Interviewer: What surface does the binder cover on this target, the molybdopterin synthase sulfur carrier subunit of Bemisia tabaci?

Target: MMKARAVISISGAKDLSGEKETQIIVPSSVSRQDLLKDLVSRFSLQAIESIITLAVNEEYILDAEEINLKNGDQLAIIPPLSGG

Starting binder, a 93-residue minibinder: SRRRELERALRRILEENYRTLMELFRVFRRHFEKRGVGPEAVREIAVLRREVERIYEEAMRNPGLLESALAELRAIYARVQAIVDRALEREAQ

Computed backbone of the complex, before any changes:
């Protein structure tokens, strides 16, 4: 299975290092659902899995779509609003 | 002071929520425009985006508005989700 080095961010937050983005290795061809499960596992987001919006290159991905990723593609995890 | 620290915390939360909403607006506007669907949702999102920008700018200038701004952004978030969910359901039919 081919892999891609994608750039991932979580909207509204910085990681522990203070960086907004990091790189991860993911399958270059993957369903939205499988990618979401992988990201949830890696970043321990199980509590919000059903309410995350996932975007690739600033575009919403429909539930049934197959995602084709290239090196340098942008993945964004958009969580629910924090606080309050 | 404790008051100043509370204000800084509220500003950070508001900024995080602002960034999240701005990204949601961008992602769904791009989705609908690229596919040529949901023109009503695109217009509604544009109105809400301008409202969020105004709320954020006013609260950053006036700390007395920070708590109300947080509440307003949460209400707008819920409304954006309803708009988007309806538009996505129509697209899928």
């Amino acid at each position: 299975m081919m892999k891609a080095r994608a750039v991932i961010s979580i909207s509204g937050a910085k990681d522990l290092s203070g960086e907004k983005e990091t790189q991860i290795i993911v399958p270059s061809s993957v369903s939205r659902q499988d990618l979401l499960k992988d990201l949830v596992s890696r970043f321990s987001l199980q509590a919000i899995e059903s309410i995350i919006t996932l975007a690739v290159n600033e575009e919403y991905i429909l539930d049934a779509e197959e995602i084709n990723l290239k090196n340098g593609d942008q993945l964004a995890i958009i969580p629910p609003l924090s606080g309050g | 002071s404790r008051r100043r620290e509370l204000e800084r915390a509220l500003r950070r939360i508001l900024e995080e929520n602002y960034r999240t909403l701005m990204e949601l607006f961008r992602v769904f506007r791009r989705h609908f425009e690229k596919r040529g669907v949901g023109p009503e949702a695109v217009r509604e999102i544009a109105v809400l985006r301008r409202e969020v920008e105004r709320i954020y700018e006013e609260a950053m200038r006036n700390p007395g508005l920070l708590e109300s701004a947080l509440a307003e952004l949460r209400a707008i978030y819920a409304r954006v989700q309803a708009i988007v969910d309806r538009a996505l359901e129509r697209e899928a039919q």

Designer: Mainly through helix 1, it covers target strand residues T53, A55 and I78 and loops carrying S11, acidic E58 and E59, Y60 and L81. All structures and binding outcomes here are computed, not measured.

Interviewer: Mutations go into the best design so far, the reference. Binder E16 touches target G12 and hydrogen-bonds to S82, while T20 touches L81. Would E16L+T20L make the predicted complex more or less stable?

Designer: Far less stable, with no reliable pose. Losing polar groups may matter, but the mutations cannot be separated.

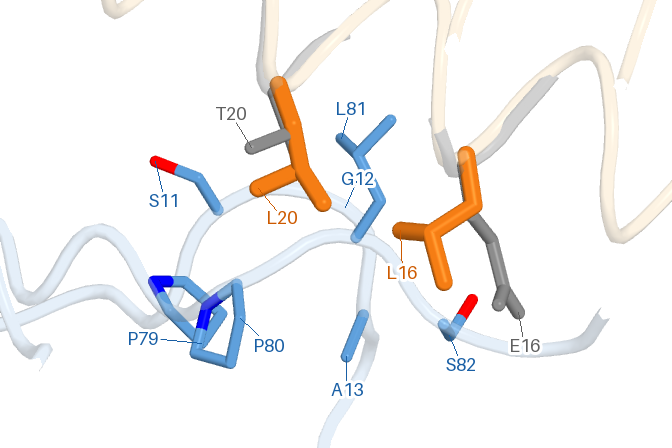
E16L+T20L overlaid on the reference pose near target G12, L81 and S82, with old side chains gray, new ones orange and target residues blue. The close-ups each come from a single predicted structure, whose polar contacts are dashed; only those that persist from model to model count as bonds in the text.

Interviewer: Binder R26 forms a salt bridge with target E58, and V27 sits against A55, E58, Y60 and I78. Does R26Y+V27M tighten or loosen the modelled complex?

Designer: It loosens it greatly, leaving the placement uncertain. Tyrosine removes the charge pairing, and methionine may crowd its site.

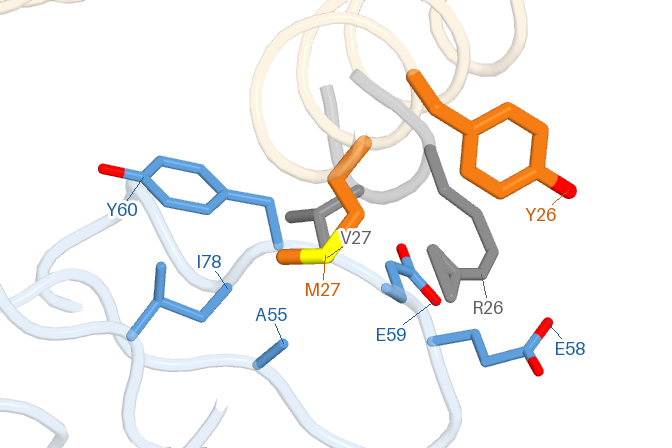
R26Y+V27M near target A55, E58 and Y60.

Interviewer: Binder H31 contacts target Y60 and L62; L73 grazes L81. Does H31F+L73F improve predicted affinity?

Designer: Yes, and it becomes the reference. F31 adds E59, while F73 still only grazes L81. Binder V27 and R30 gain hydrogen bonds to the Y60 and N57 backbones, though L88 leaves Y60. Phenylalanine plausibly suits the hydrophobic Y60 and L62, but F73 may contribute.

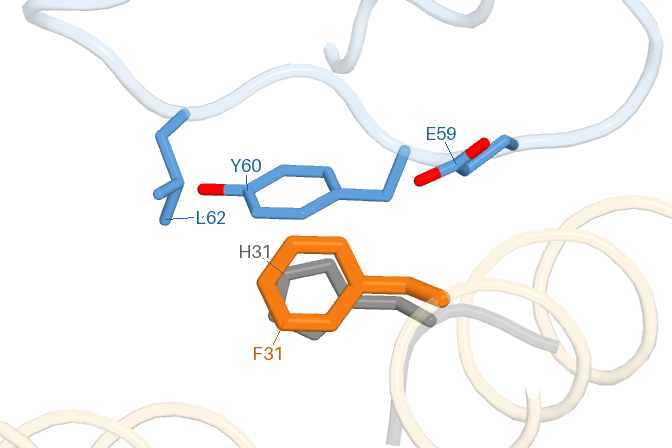
H31F beside target E59, Y60 and L62.

Interviewer: Binder T20 meets target L81, and E23 meets S11 and I78. What would T20Y+E23Q do to predicted stability?

Designer: Lower it. Y20 adds P79, but Q23 loses S11 and binder E16 loses G12. Weaker contact with that loop may outweigh the gain.

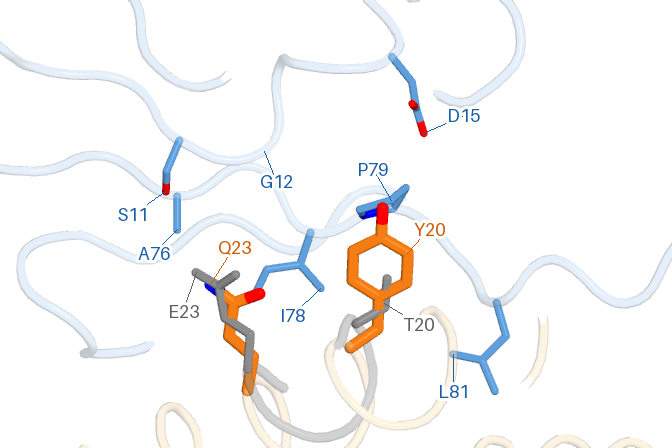
T20Y+E23Q near target S11, I78, P79 and L81.

Interviewer: Binder L21 rests on target L81, and V27 lies against the Y60 backbone and its neighbors. Does L21F+V27F tighten the modelled complex?

Designer: It loosens it sharply, and no dependable pose emerges. I suspect a ring is too bulky at 27, though F21 could also be responsible.

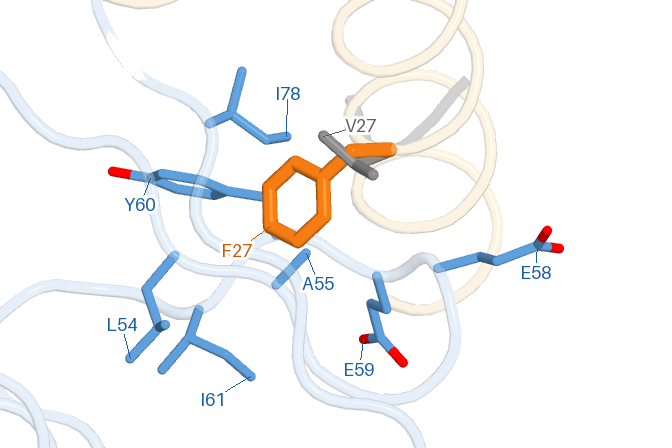
V27F overlaid on the reference pose near target A55, Y60 and I78.

Interviewer: Binder R19 has no steady contact, and E23 still touches target S11 and I78. Does R19E+E23D give better predicted affinity?

Designer: Yes, so both carry forward. D23 keeps those contacts and hydrogen-bonds to S11, E19 brushes G12, and binder E16 loses its S82 bond. The shorter acid may position its carboxylate better, although neither mutation is tested alone.

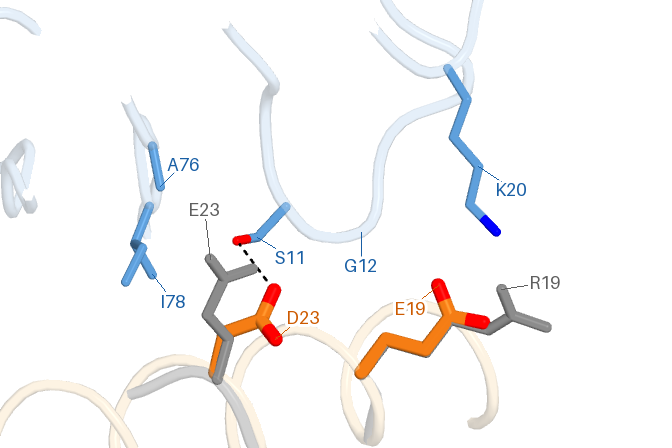
R19E+E23D near target S11, G12 and I78.

Interviewer: Binder V27 touches target A55, E58, E59, Y60 and I78; R74 skims L81 and G84. With V27A+R74H, is the predicted complex more or less stable?

Designer: More stable, making this the reference. A27 retains only Y60, including the backbone hydrogen bond. H74 lies against L81 and bonds to the S82 backbone; binder T20 gains P79 and F31 loses E59. Alanine may let the helix settle, or histidine may supply the benefit.

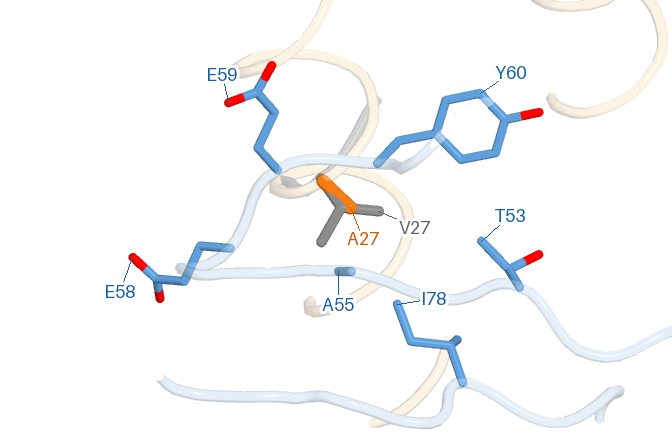
V27A near target A55, Y60 and I78.

Interviewer: Binder I13 hardly reaches target S82, and R90 has no lasting contact. Does I13T+R90E tighten or loosen the modelled complex?

Designer: Neither appreciably, so the reference stays. T13 meets S82 and E90 remains unengaged, suggesting both positions are peripheral.

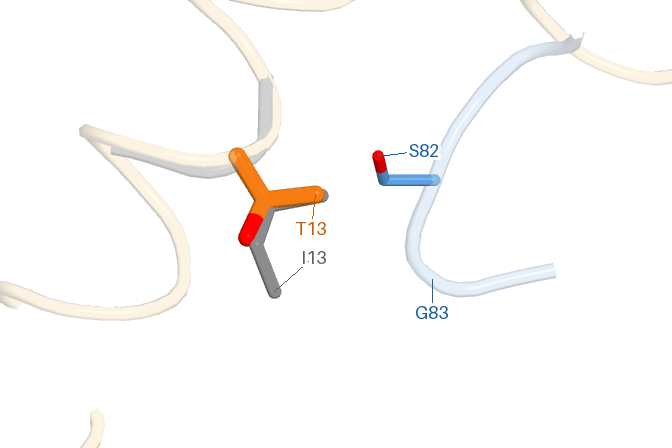
I13T beside target S82 and G83.

Interviewer: Take I13 again, with binder R26, which pairs with target E58. Does I13Y+R26A raise predicted affinity?

Designer: No, it falls. Y13 reaches S82 and G83, and binder E19 bonds to the G12 backbone, but A26 scarcely touches E58. The missing salt bridge probably outweighs those additions.

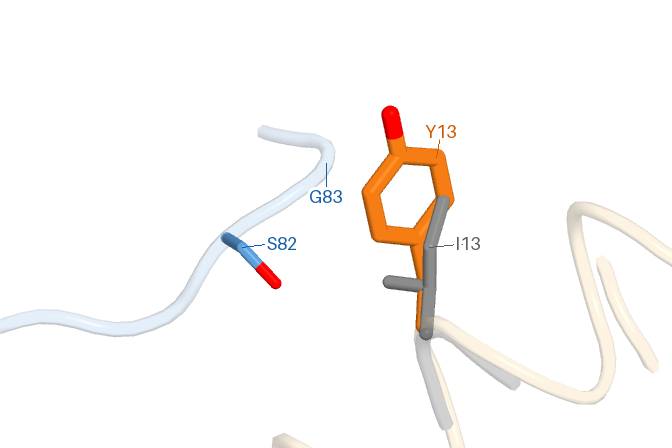
I13Y beside target S82 and G83.

Interviewer: Binder A27 sits against target Y60, and F73 grazes L81. Would A27N+F73A make the predicted complex more or less stable?

Designer: Much less stable, without a trustworthy pose. Asparagine may fit poorly so near the target backbone, or removing F73 may disturb the binder's own packing.

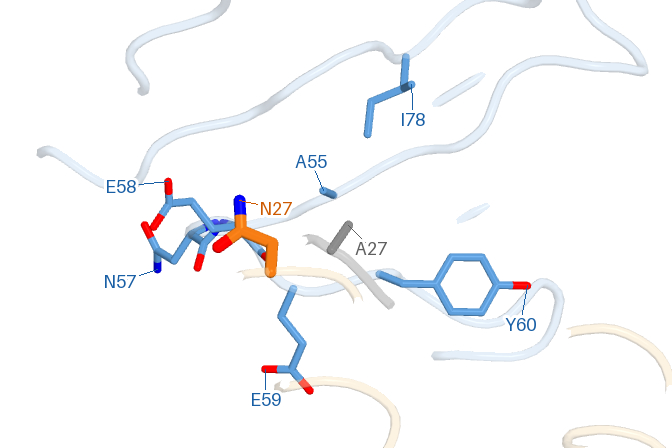
A27N overlaid on the reference pose near target A55, E58 and Y60.

Interviewer: Binder E16 touches target G12, while D23 bonds to S11 and contacts I78. Does E16R+D23M tighten the modelled complex?

Designer: It loosens it. R16 only brushes D15 and S82, M23 touches G12 and I78, and binder T20 loses P79. Methionine cannot replace aspartate's hydrogen bond, a likely cost.

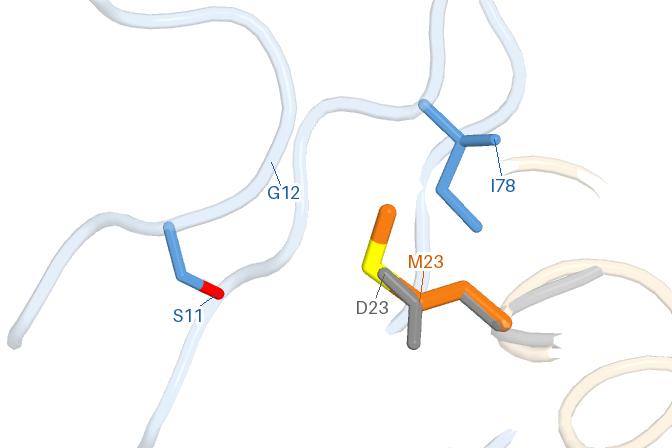
D23M near target S11, G12 and I78.

Interviewer: At the same positions, does E16H+D23H improve predicted affinity?

Designer: No, it is far poorer. Yet H16 bonds to the G12 backbone and S82, and H23 keeps the S11 bond. Binder T20 loses P79 and R26 loses packing against E58, but the contacts hardly explain so large a drop.

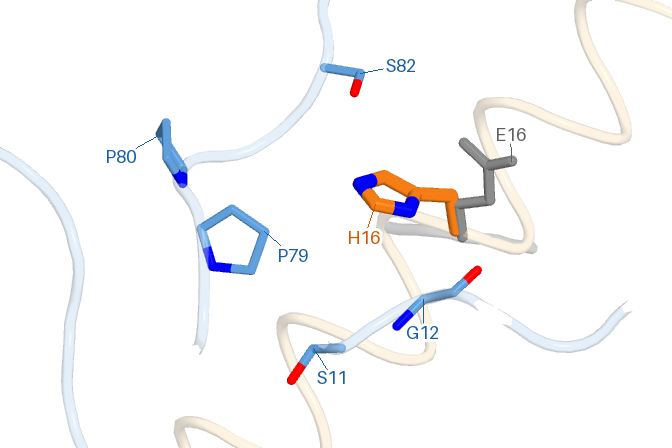
E16H near target S11, G12 and S82.

Interviewer: Binder A27 and F31 both contact target Y60, and F31 also meets L62. How would A27G+F31M affect predicted stability?

Designer: It drops steeply, with no convincing pose. Glycine may weaken the helix, and methionine lacks the flat aromatic face.

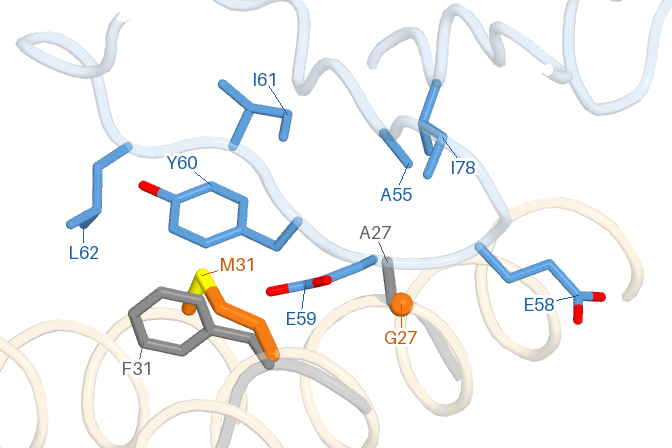
A27G+F31M overlaid on the reference pose near target Y60 and L62.

Interviewer: Binder N17 touches target L81 and bonds to the S82 backbone. Changing it alongside F31, does N17V+F31Y tighten or loosen the modelled complex?

Designer: It loosens it greatly, and the pose is unresolved. Valine cannot make that side-chain bond, and tyrosine's hydroxyl may be poorly accommodated.

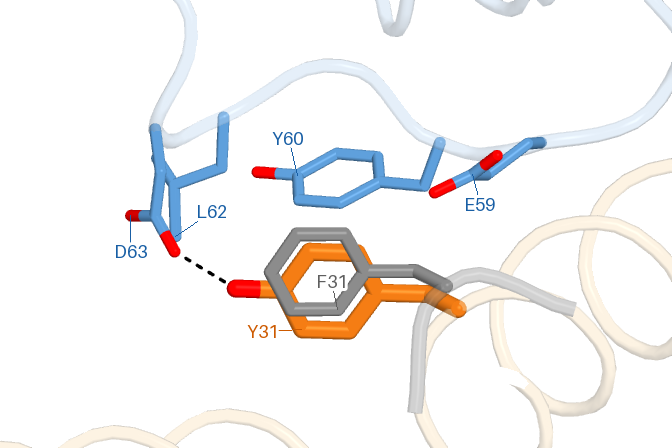
F31Y near target E59, Y60 and L62.

Interviewer: Binder D23 bonds to target S11; R30 bonds to the N57 backbone and pairs with E58. Does D23K+R30Y give better predicted affinity?

Designer: No, much poorer. K23 barely reaches S11 and I78, and Y30 touches E58 and E59 without arginine's bonds. Binder E16 and T20 also lose G12 and P79. Both sites probably need their polar links.

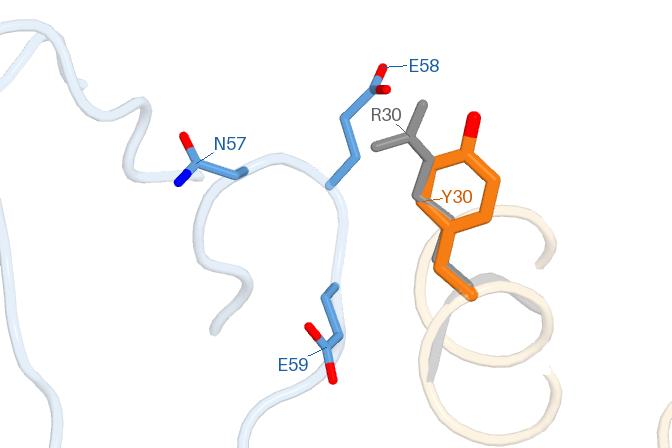
R30Y beside target N57, E58 and E59.

Interviewer: Binder R26 pairs with target E58, and F31 covers Y60 and L62. Would R26E+F31S make the predicted complex more or less stable?

Designer: Far less stable. E26 puts negative charge beside E58, and S31 keeps only Y60. Binder R35 gains L62, while R30 loses E59. Repulsion and lost hydrophobic contact probably combine.

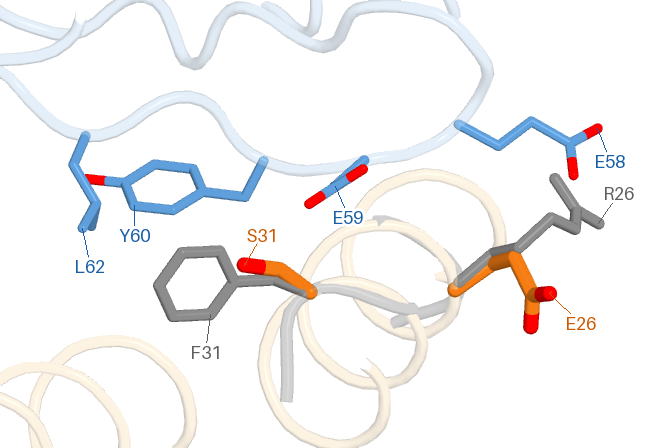
R26E+F31S near target E58, Y60 and L62.

Interviewer: Which design is best overall?

Designer: The one carrying R19E+E23D+V27A+H31F+L73F+R74H. Its modelled interface is confident, and its predicted binding is far better than the starting binder's.

Its sequence is: SRRRELERALRRILEENYETLMDLFRAFRRFFEKRGVGPEAVREIAVLRREVERIYEEAMRNPGLLESALAEFHAIYARVQAIVDRALEREAQ

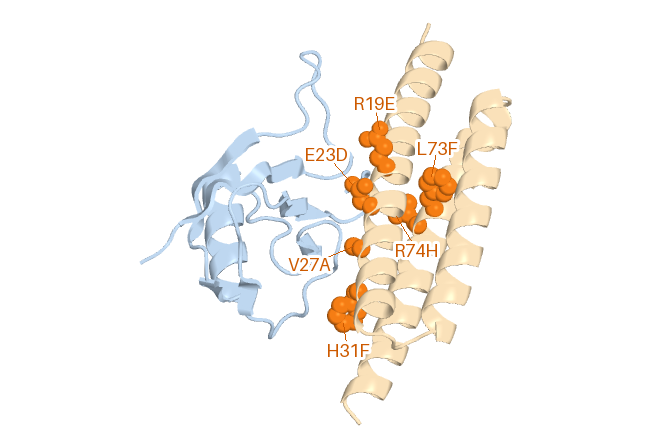
The final complex, target pale blue and binder pale orange, with mutated side chains as orange spheres.

Interviewer: What does this target want from a binder?

Designer: The predictions favor positive residues at binder positions 26, 30, 34 and 35, facing target E58, E59 and E65. They favor alanine at 27 against Y60, phenylalanine at 31 over Y60 and L62, and aspartate at 23 bonding to S11. Binder L24 covers T53 and I78; T20, L21 and Y77 surround L81; and N17 and H74 bond to the S82 backbone.

They disfavor bulk or glycine at 27, losing the positive charge at 26 or 30, and replacing D23 or F31. Since every variant pairs mutations, these individual preferences remain inferences.